The target is a DUF3168 domain-containing protein from Hyphomicrobiales.

Target sequence: MRACSKSRPAKPYLVERHARKGGPIMTSAAAELQRAIHATLTGAEDVVRLLGGPHVHDMAPERARYPYVTIGRTSVYDWSTSDDAGTEHLVTLHAWSQARGKAECQAVLEAAGKALEGFSPDLEGHRVVGFFREFAEVNYDPEMQLQHGLMRFRALVEEQAETV

Starting binder sequence: DEREEFRDLIRKLIRALLRRSEETGSKVYRRAAYILKSLMRSNGPRPEEFITAIANISRSDRELRDAVFELVSRNNPDAAEDLKELLE

In silico complex, binder last:
Amino acid sequence: MRACSKSRPAKPYLVERHARKGGPIMTSAAAELQRAIHATLTGAEDVVRLLGGPHVHDMAPERARYPYVTIGRTSVYDWSTSDDAGTEHLVTLHAWSQARGKAECQAVLEAAGKALEGFSPDLEGHRVVGFFREFAEVNYDPEMQLQHGLMRFRALVEEQAETV
Amino acid sequence: DEREEFRDLIRKLIRALLRRSEETGSKVYRRAAYILKSLMRSNGPRPEEFITAIANISRSDRELRDAVFELVSRNNPDAAEDLKELLE
Repeated sequence: MRACSKSRPAKPYLVERHARKGGPIMTSAAAELQRAIHATLTGAEDVVRLLGGPHVHDMAPERARYPYVTIGRTSVYDWSTSDDAGTEHLVTLHAWSQARGKAECQAVLEAAGKALEGFSPDLEGHRVVGFFREFAEVNYDPEMQLQHGLMRFRALVEEQAETV
Repeated sequence: DEREEFRDLIRKLIRALLRRSEETGSKVYRRAAYILKSLMRSNGPRPEEFITAIANISRSDRELRDAVFELVSRNNPDAAEDLKELLE
């Protein structure tokens, strides 16, 4: 059993974000990544125009206004090298449309994909070094009577080493 | 373990290609990284499949070939020899 040391913060105070309350904290890469994706999508004019507003959610809304996008569950895998720690995040976007055909849903996914091209947000203590679109598809869901768009990405996140 | 060393090489190469793409603005490096990443998605390539894929990518662009060879040579000299043989 190893003793837990509490005499040293994980990061120097000088790199701590001043807008955060409660002193130094370690923010998970997955949570910051999801927040950055959300901000990128809601800040993209084409995405917001197609959705009729900033309808990007982390859970399906109780009273849905269609179309809308949800940011699905993120799976995290080790992607370290001998030199650097890193993680791989599987991120899924879901688009939902009441349109009879697939065009509206496809347009939403294309706009979301374009908004995320070159996605390289500044995450405290982490760096997104790669962001890959894996695939996208639109299928009609007969039980929900909705067009369902699915777009999957993989993010390679580098853990910035604390070095002196 | 030889498999871990090879996996380490591939990951380093993908990261280096992505960094080079950002630094140069050239999409050829990012495309090469995408190809290598897609080969590793499910099961990862065998060493021979990886070397062959790198050789094929490298034949399409001289600057990419030089950068790839430099990175491979620095991280795994044995793999660099295999690559050199295929590139002739």

All structures and binding outcomes here are computed predictions, not measurements.

We begin with four swaps in the binder: leucine in place of Lys12, aspartate in place of Glu22, valine in place of Ala33 and alanine in place of Arg41. The variant scores far below its parent, the starting design. Lys12, Glu22 and Arg41 form salt bridges with the target's Asp83, Arg127 and Glu134, respectively. Disturbing them together may be costly, but the variant cannot be placed reliably.

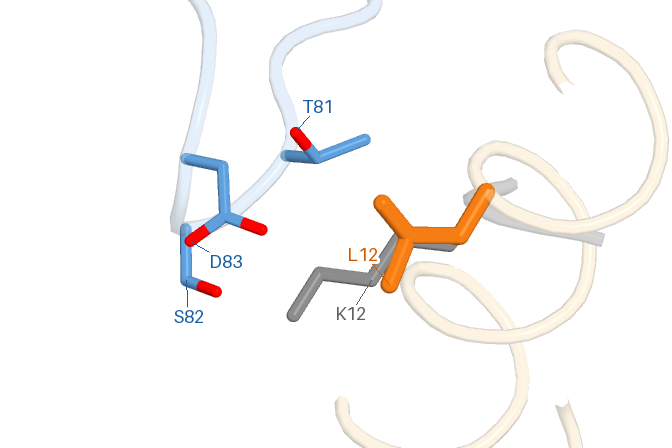
Leucine in place of Lys12, overlaid on the parent's pose near target Thr81, Ser82 and Asp83, with old side chains gray, new ones orange and target residues blue. Here and below, any dashes link polar atoms that lie close in one sampled model; the discussion ignores those that don't recur across predictions.

Histidine in place of Arg41 leaves the score about level. The salt bridge to target Glu134 disappears and nothing steady replaces it, so that pairing seems dispensable. We keep the parent.

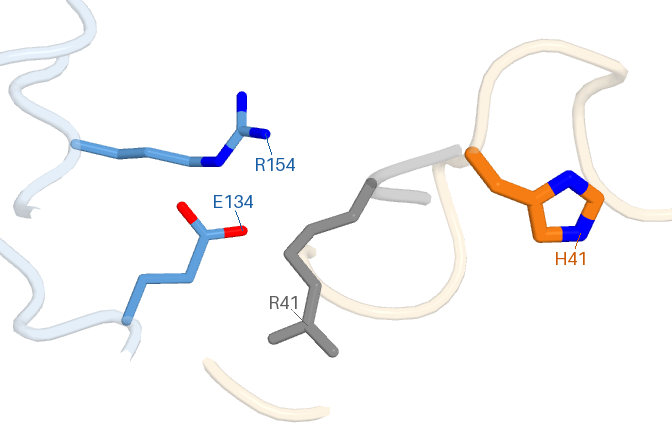
Histidine in place of Arg41, with target Glu134 and Arg154.

Now take methionine in place of Lys12, glutamine in place of Arg19, arginine in place of Ala33 and histidine in place of Lys37. The calculation strongly disfavors this variant. The old lysines and arginine pair with the target's Asp83, Glu88 and Glu158, but without a dependable new pose we cannot trace the damage.

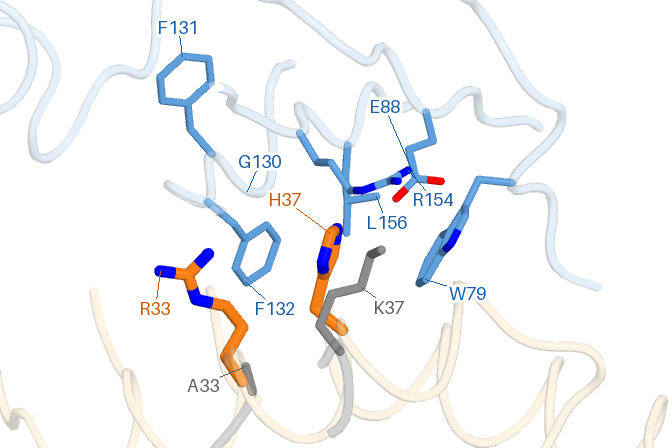
Histidine in place of Lys37 and arginine in place of Ala33, overlaid on the parent's pose near target Trp79, Glu88 and Phe132.

Tyrosine in place of Lys12, lysine in place of Arg19, glutamate in place of Arg30 and valine in place of Ala33 are together expected to hurt badly. The pose is again uncertain. Every steep drop so far removes Lys12 from the target's Ser82 and Asp83, but each also enlarges Ala33, close to target Phe132. Either could matter.

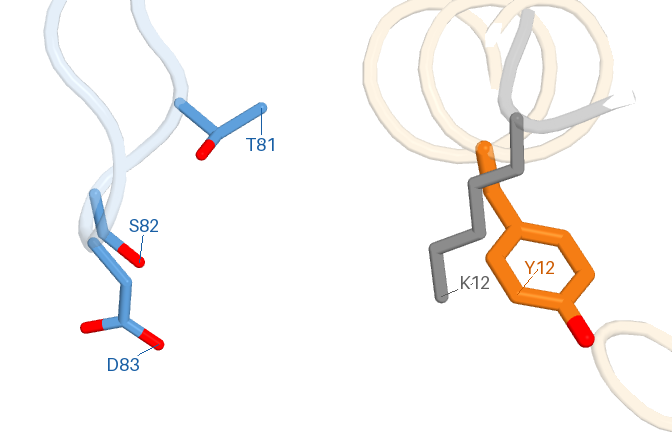
Tyrosine in place of Lys12, with target Thr81, Ser82 and Asp83.

With lysine in place of Ile35 and histidine in place of Lys37, the variant scores above the parent and succeeds it. Position 35 has no steady target contact either way. On the binder's second helix, Lys37 pairs with target Glu88 but sits near the like-charged Arg154. Histidine hydrogen-bonds to Glu88 and rests against the target's Trp79, Phe132, Arg154 and Leu156. A mostly neutral ring plausibly suits this mixed surface, though the swaps are not separated.

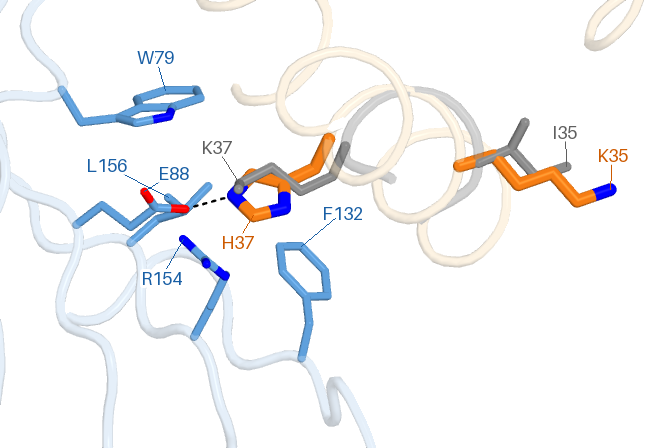
Histidine in place of Lys37 and lysine in place of Ile35, with target Trp79, Glu88, Phe132, Arg154 and Leu156.

Next come alanine in place of Arg15, phenylalanine in place of Leu18, methionine in place of Glu22 and glycine in place of His37. This variant is inferior by the score. The pose shifts, and although phenylalanine covers more surface, Arg15's salt bridges to target Asp84 and Glu158 vanish, along with His37's ring contacts. Those losses probably outweigh any gain.

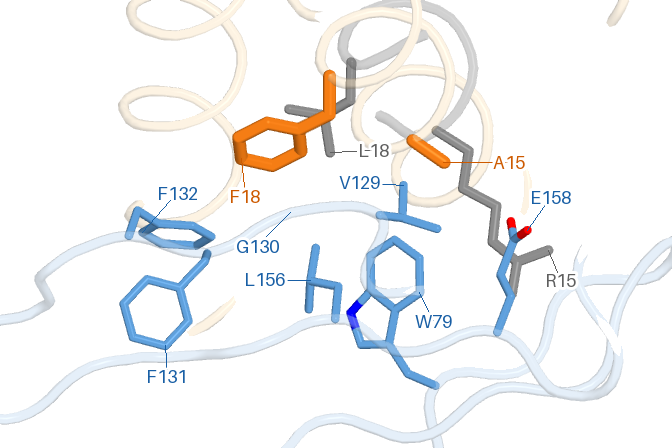
Alanine in place of Arg15 and phenylalanine in place of Leu18, with target Trp79, Val129, Phe132 and Glu158.

Methionine in place of Arg11, valine in place of Ile14, phenylalanine in place of Leu18 and alanine in place of Glu22 are expected to reduce affinity. Positions 11 and 14 still touch target Trp79, but the hydrogen bond from Arg11 to the target's Ser80 backbone is gone, as is Glu22's salt bridge. Broader hydrophobic contact at 18 apparently cannot compensate.

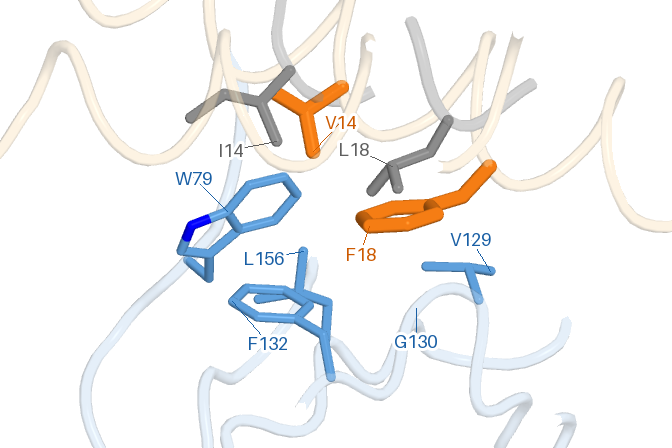
Phenylalanine in place of Leu18 and valine in place of Ile14, with target Trp79, Val129, Phe132 and Leu156.

Glutamate in place of Met40 is neither favored nor disfavored. It adds a hydrogen bond to target Trp79 where methionine has no steady contact, while binder Tyr34 loses one to the target's Arg133 backbone. The two may cancel, and the parent stays.

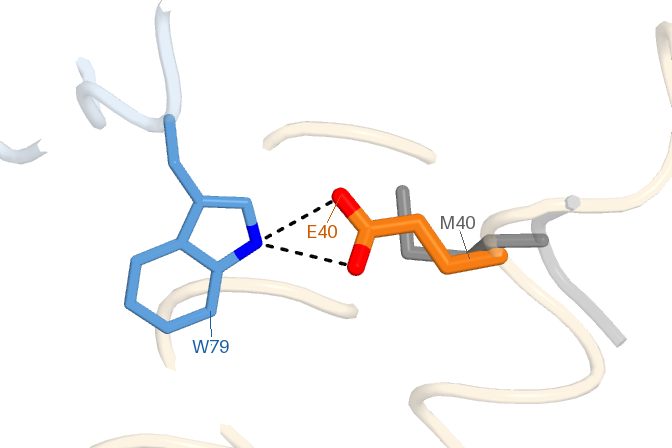
Glutamate in place of Met40, with target Trp79.

Lysine in place of Glu22 also scores about even, so the parent stands. The salt bridge to target Arg127 gives way to hydrogen bonds with the target's Ser120 and Val128 backbone. Either charge seems able to find a partner here.

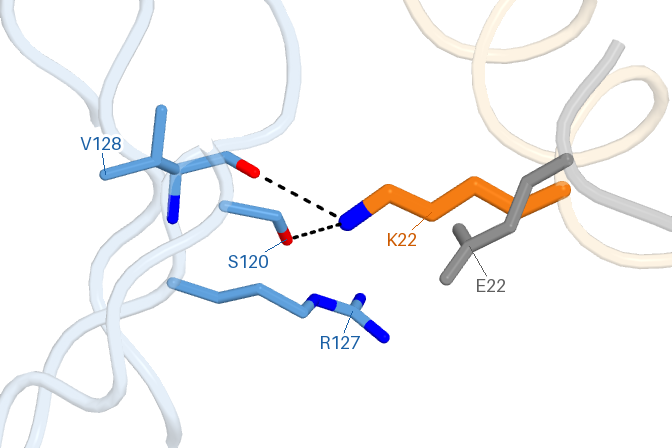
Lysine in place of Glu22, with target Ser120, Arg127 and Val128.

Consider valine in place of Arg11, glycine in place of Arg15, phenylalanine in place of Leu18 and glutamine in place of His37. The score falls far below the parent's. No reliable pose emerges, but both arginines that hold the target's loop around Trp79 are gone, and glycine may also weaken the binder's first helix.

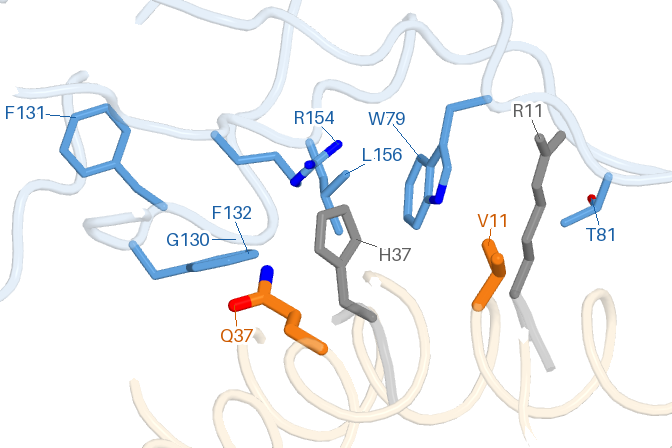
Glutamine in place of His37 and valine in place of Arg11, with target Trp79, Thr81, Phe132 and Arg154.

Lysine in place of Leu18, with alanine in place of Glu22, is expected to reduce affinity sharply. Leu18 lies against target Phe132, where burying a charge would be costly. That is an inference, since the variant's placement is uncertain and Glu22's salt bridge goes too.

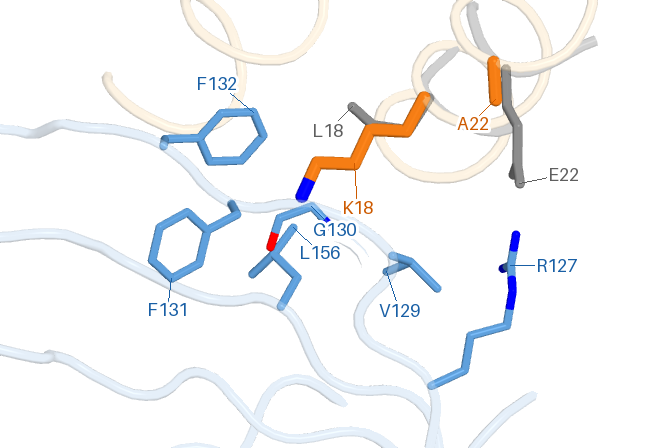
Lysine in place of Leu18 and alanine in place of Glu22, overlaid on the parent's pose near target Arg127, Val129 and Phe132.

Now we have phenylalanine in place of Leu18 and lysine in place of each of Arg19, Glu22 and Glu63. The calculation favors this variant, which becomes the parent. Where leucine meets only target Phe132, phenylalanine also reaches Val129, Gly130 and Leu156. Lys19, unlike the parent's arginine, touches target Val129 and pairs with Glu158, despite Arg127 nearby. Lys22 hydrogen-bonds to target Ser120, and position 63 stays out of contact. Phe18 may pay off now that the binder's Arg11, Arg15 and His37 are all intact, but no swap earns sole credit.

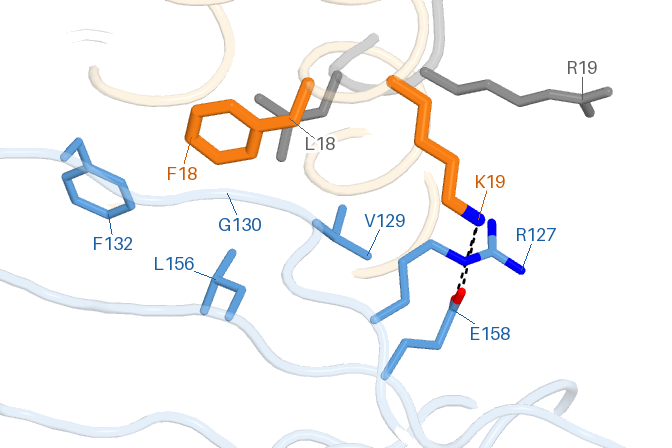
Phenylalanine in place of Leu18 and lysine in place of Arg19, with target Arg127, Val129, Phe132, Leu156 and Glu158.

Isoleucine in place of Arg11 is expected to hurt. It touches the target's Trp79 and Thr81 but cannot supply arginine's hydrogen bond to the Ser80 backbone, and binder Arg15 loses contact with Thr81. This lone swap suggests that hydrophobic contact is not enough here.

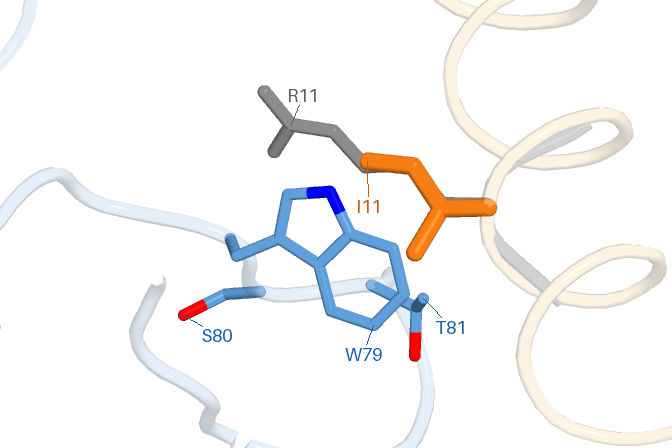
Isoleucine in place of Arg11, with the old binder overlaid on the new pose near target Trp79, Ser80 and Thr81.

Phenylalanine in place of Tyr34 makes little difference to the score. Both rings lie against target Phe132, so the hydroxyl appears unnecessary. Binder Arg30 gains a hydrogen bond to the target's Phe131 backbone, without evident benefit, and the parent is retained.

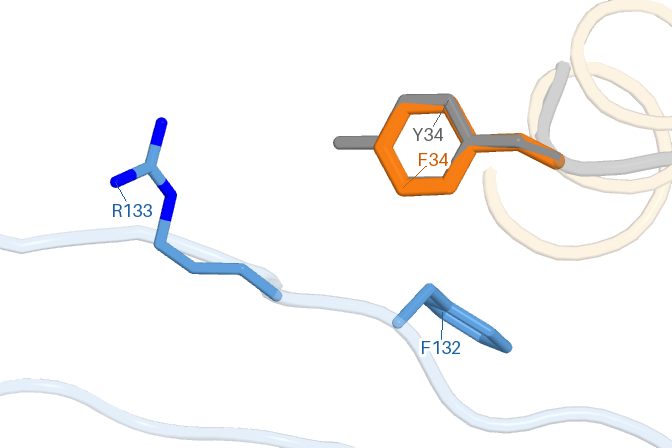
Phenylalanine in place of Tyr34, with the old binder overlaid on the new pose near target Phe132 and Arg133.

Leucine in place of Asp8, tyrosine in place of Lys19, glycine in place of Tyr34 and lysine in place of Arg41 make a variant far inferior by the score. Lys41 still pairs with target Glu134, but leucine forfeits the hydrogen bonds to target Ser82, and glycine abandons target Phe132. Tyr19 trades a salt bridge for hydrogen bonds to the target's Arg127 and Glu158, apparently too little compensation.

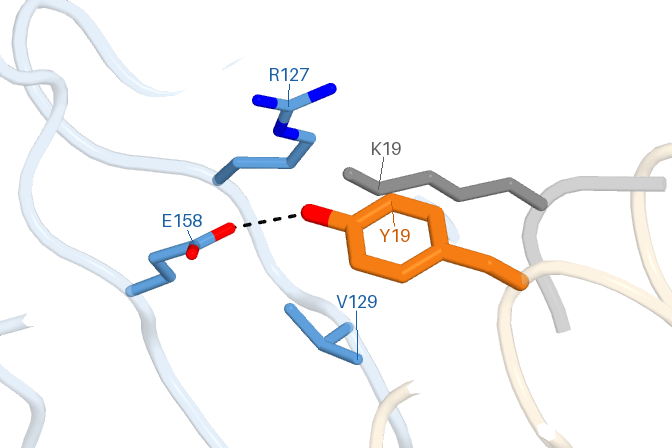
Tyrosine in place of Lys19, with target Arg127, Val129 and Glu158.

Isoleucine in place of Tyr34 is expected to enhance affinity, and we carry it forward. It keeps the contact with target Phe132, while binder Arg15 and Arg30 gain hydrogen bonds to the target's Thr81 and Phe131 backbone, respectively. The Arg30 bond also forms with phenylalanine at 34, so it hardly explains the gain alone. Perhaps the smaller hydrophobic side chain lets the helices settle better.

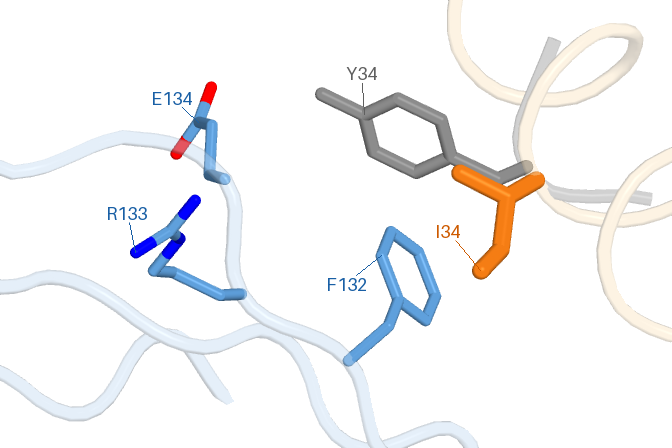
Isoleucine in place of Tyr34, with target Phe132, Arg133 and Glu134.

Then take tyrosine in place of Phe18 and glutamate in place of each of Asp8, Lys19 and Arg41. The variant scores far below the parent. Glu8 keeps the hydrogen bonds to target Ser82, but Tyr18 loses target Phe132. Glu19 pairs with the target's Arg127 instead of Glu158, and Glu41 leaves target Glu134. Added negative charge near those target glutamates may compound the poorer packing.

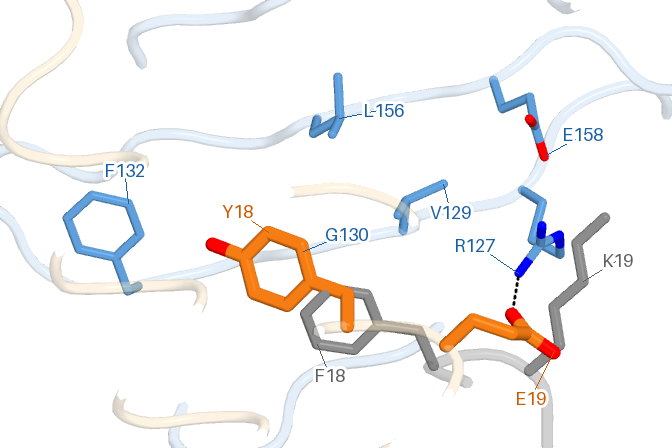
Tyrosine in place of Phe18 and glutamate in place of Lys19, with target Arg127, Val129, Phe132 and Glu158.

The best design is therefore the variant that introduces Ile34, which also carries Phe18, Lys19, Lys22, Lys35, His37 and Lys63. It scores far above the start, with a confidently predicted interface.

Final binder sequence: DEREEFRDLIRKLIRALFKRSKETGSKVYRRAAIKLHSLMRSNGPRPEEFITAIANISRSDRKLRDAVFELVSRNNPDAAEDLKELLE

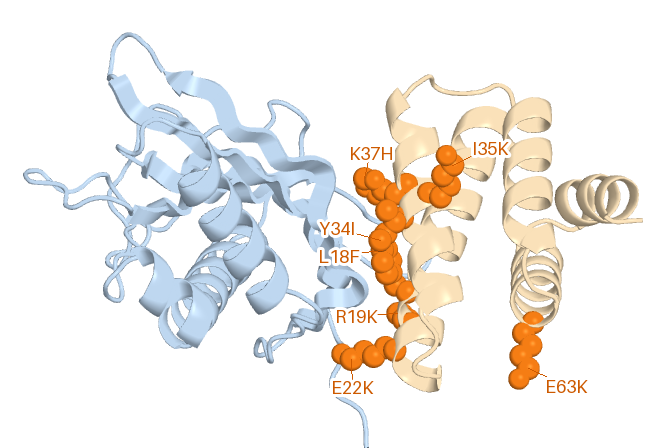
The final complex, with the target pale blue, the binder pale orange and side chains that differ from the start as orange spheres.

So what does this target want? Along its loop from Trp79 to Asp84, the predictions favor a binder helix offering both packing and polar bonds: an acidic residue at 8, arginine at 11, lysine at 12, isoleucine at 14, and arginine at 15, which also reaches target Glu158. Of these, only Arg11 is tested alone.

On the target's strands around Val129, Phe132 and Leu156, they favor phenylalanine at binder position 18 and isoleucine at 34. Histidine at 37 suits the mixed surface by target Glu88 and Arg154, and lysine at 19 pairs with target Glu158. Positions 22, 40 and 41 tolerate the single swaps tried.

The predictions argue against a purely hydrophobic residue at 11. More tentatively, since these swaps come in groups, they disfavor losing the positive charge at 12 or 15, enlarging Ala33, putting charge or a hydroxyl at 18, cutting 34 or 37 down to glycine, and placing acids at 19 and 41.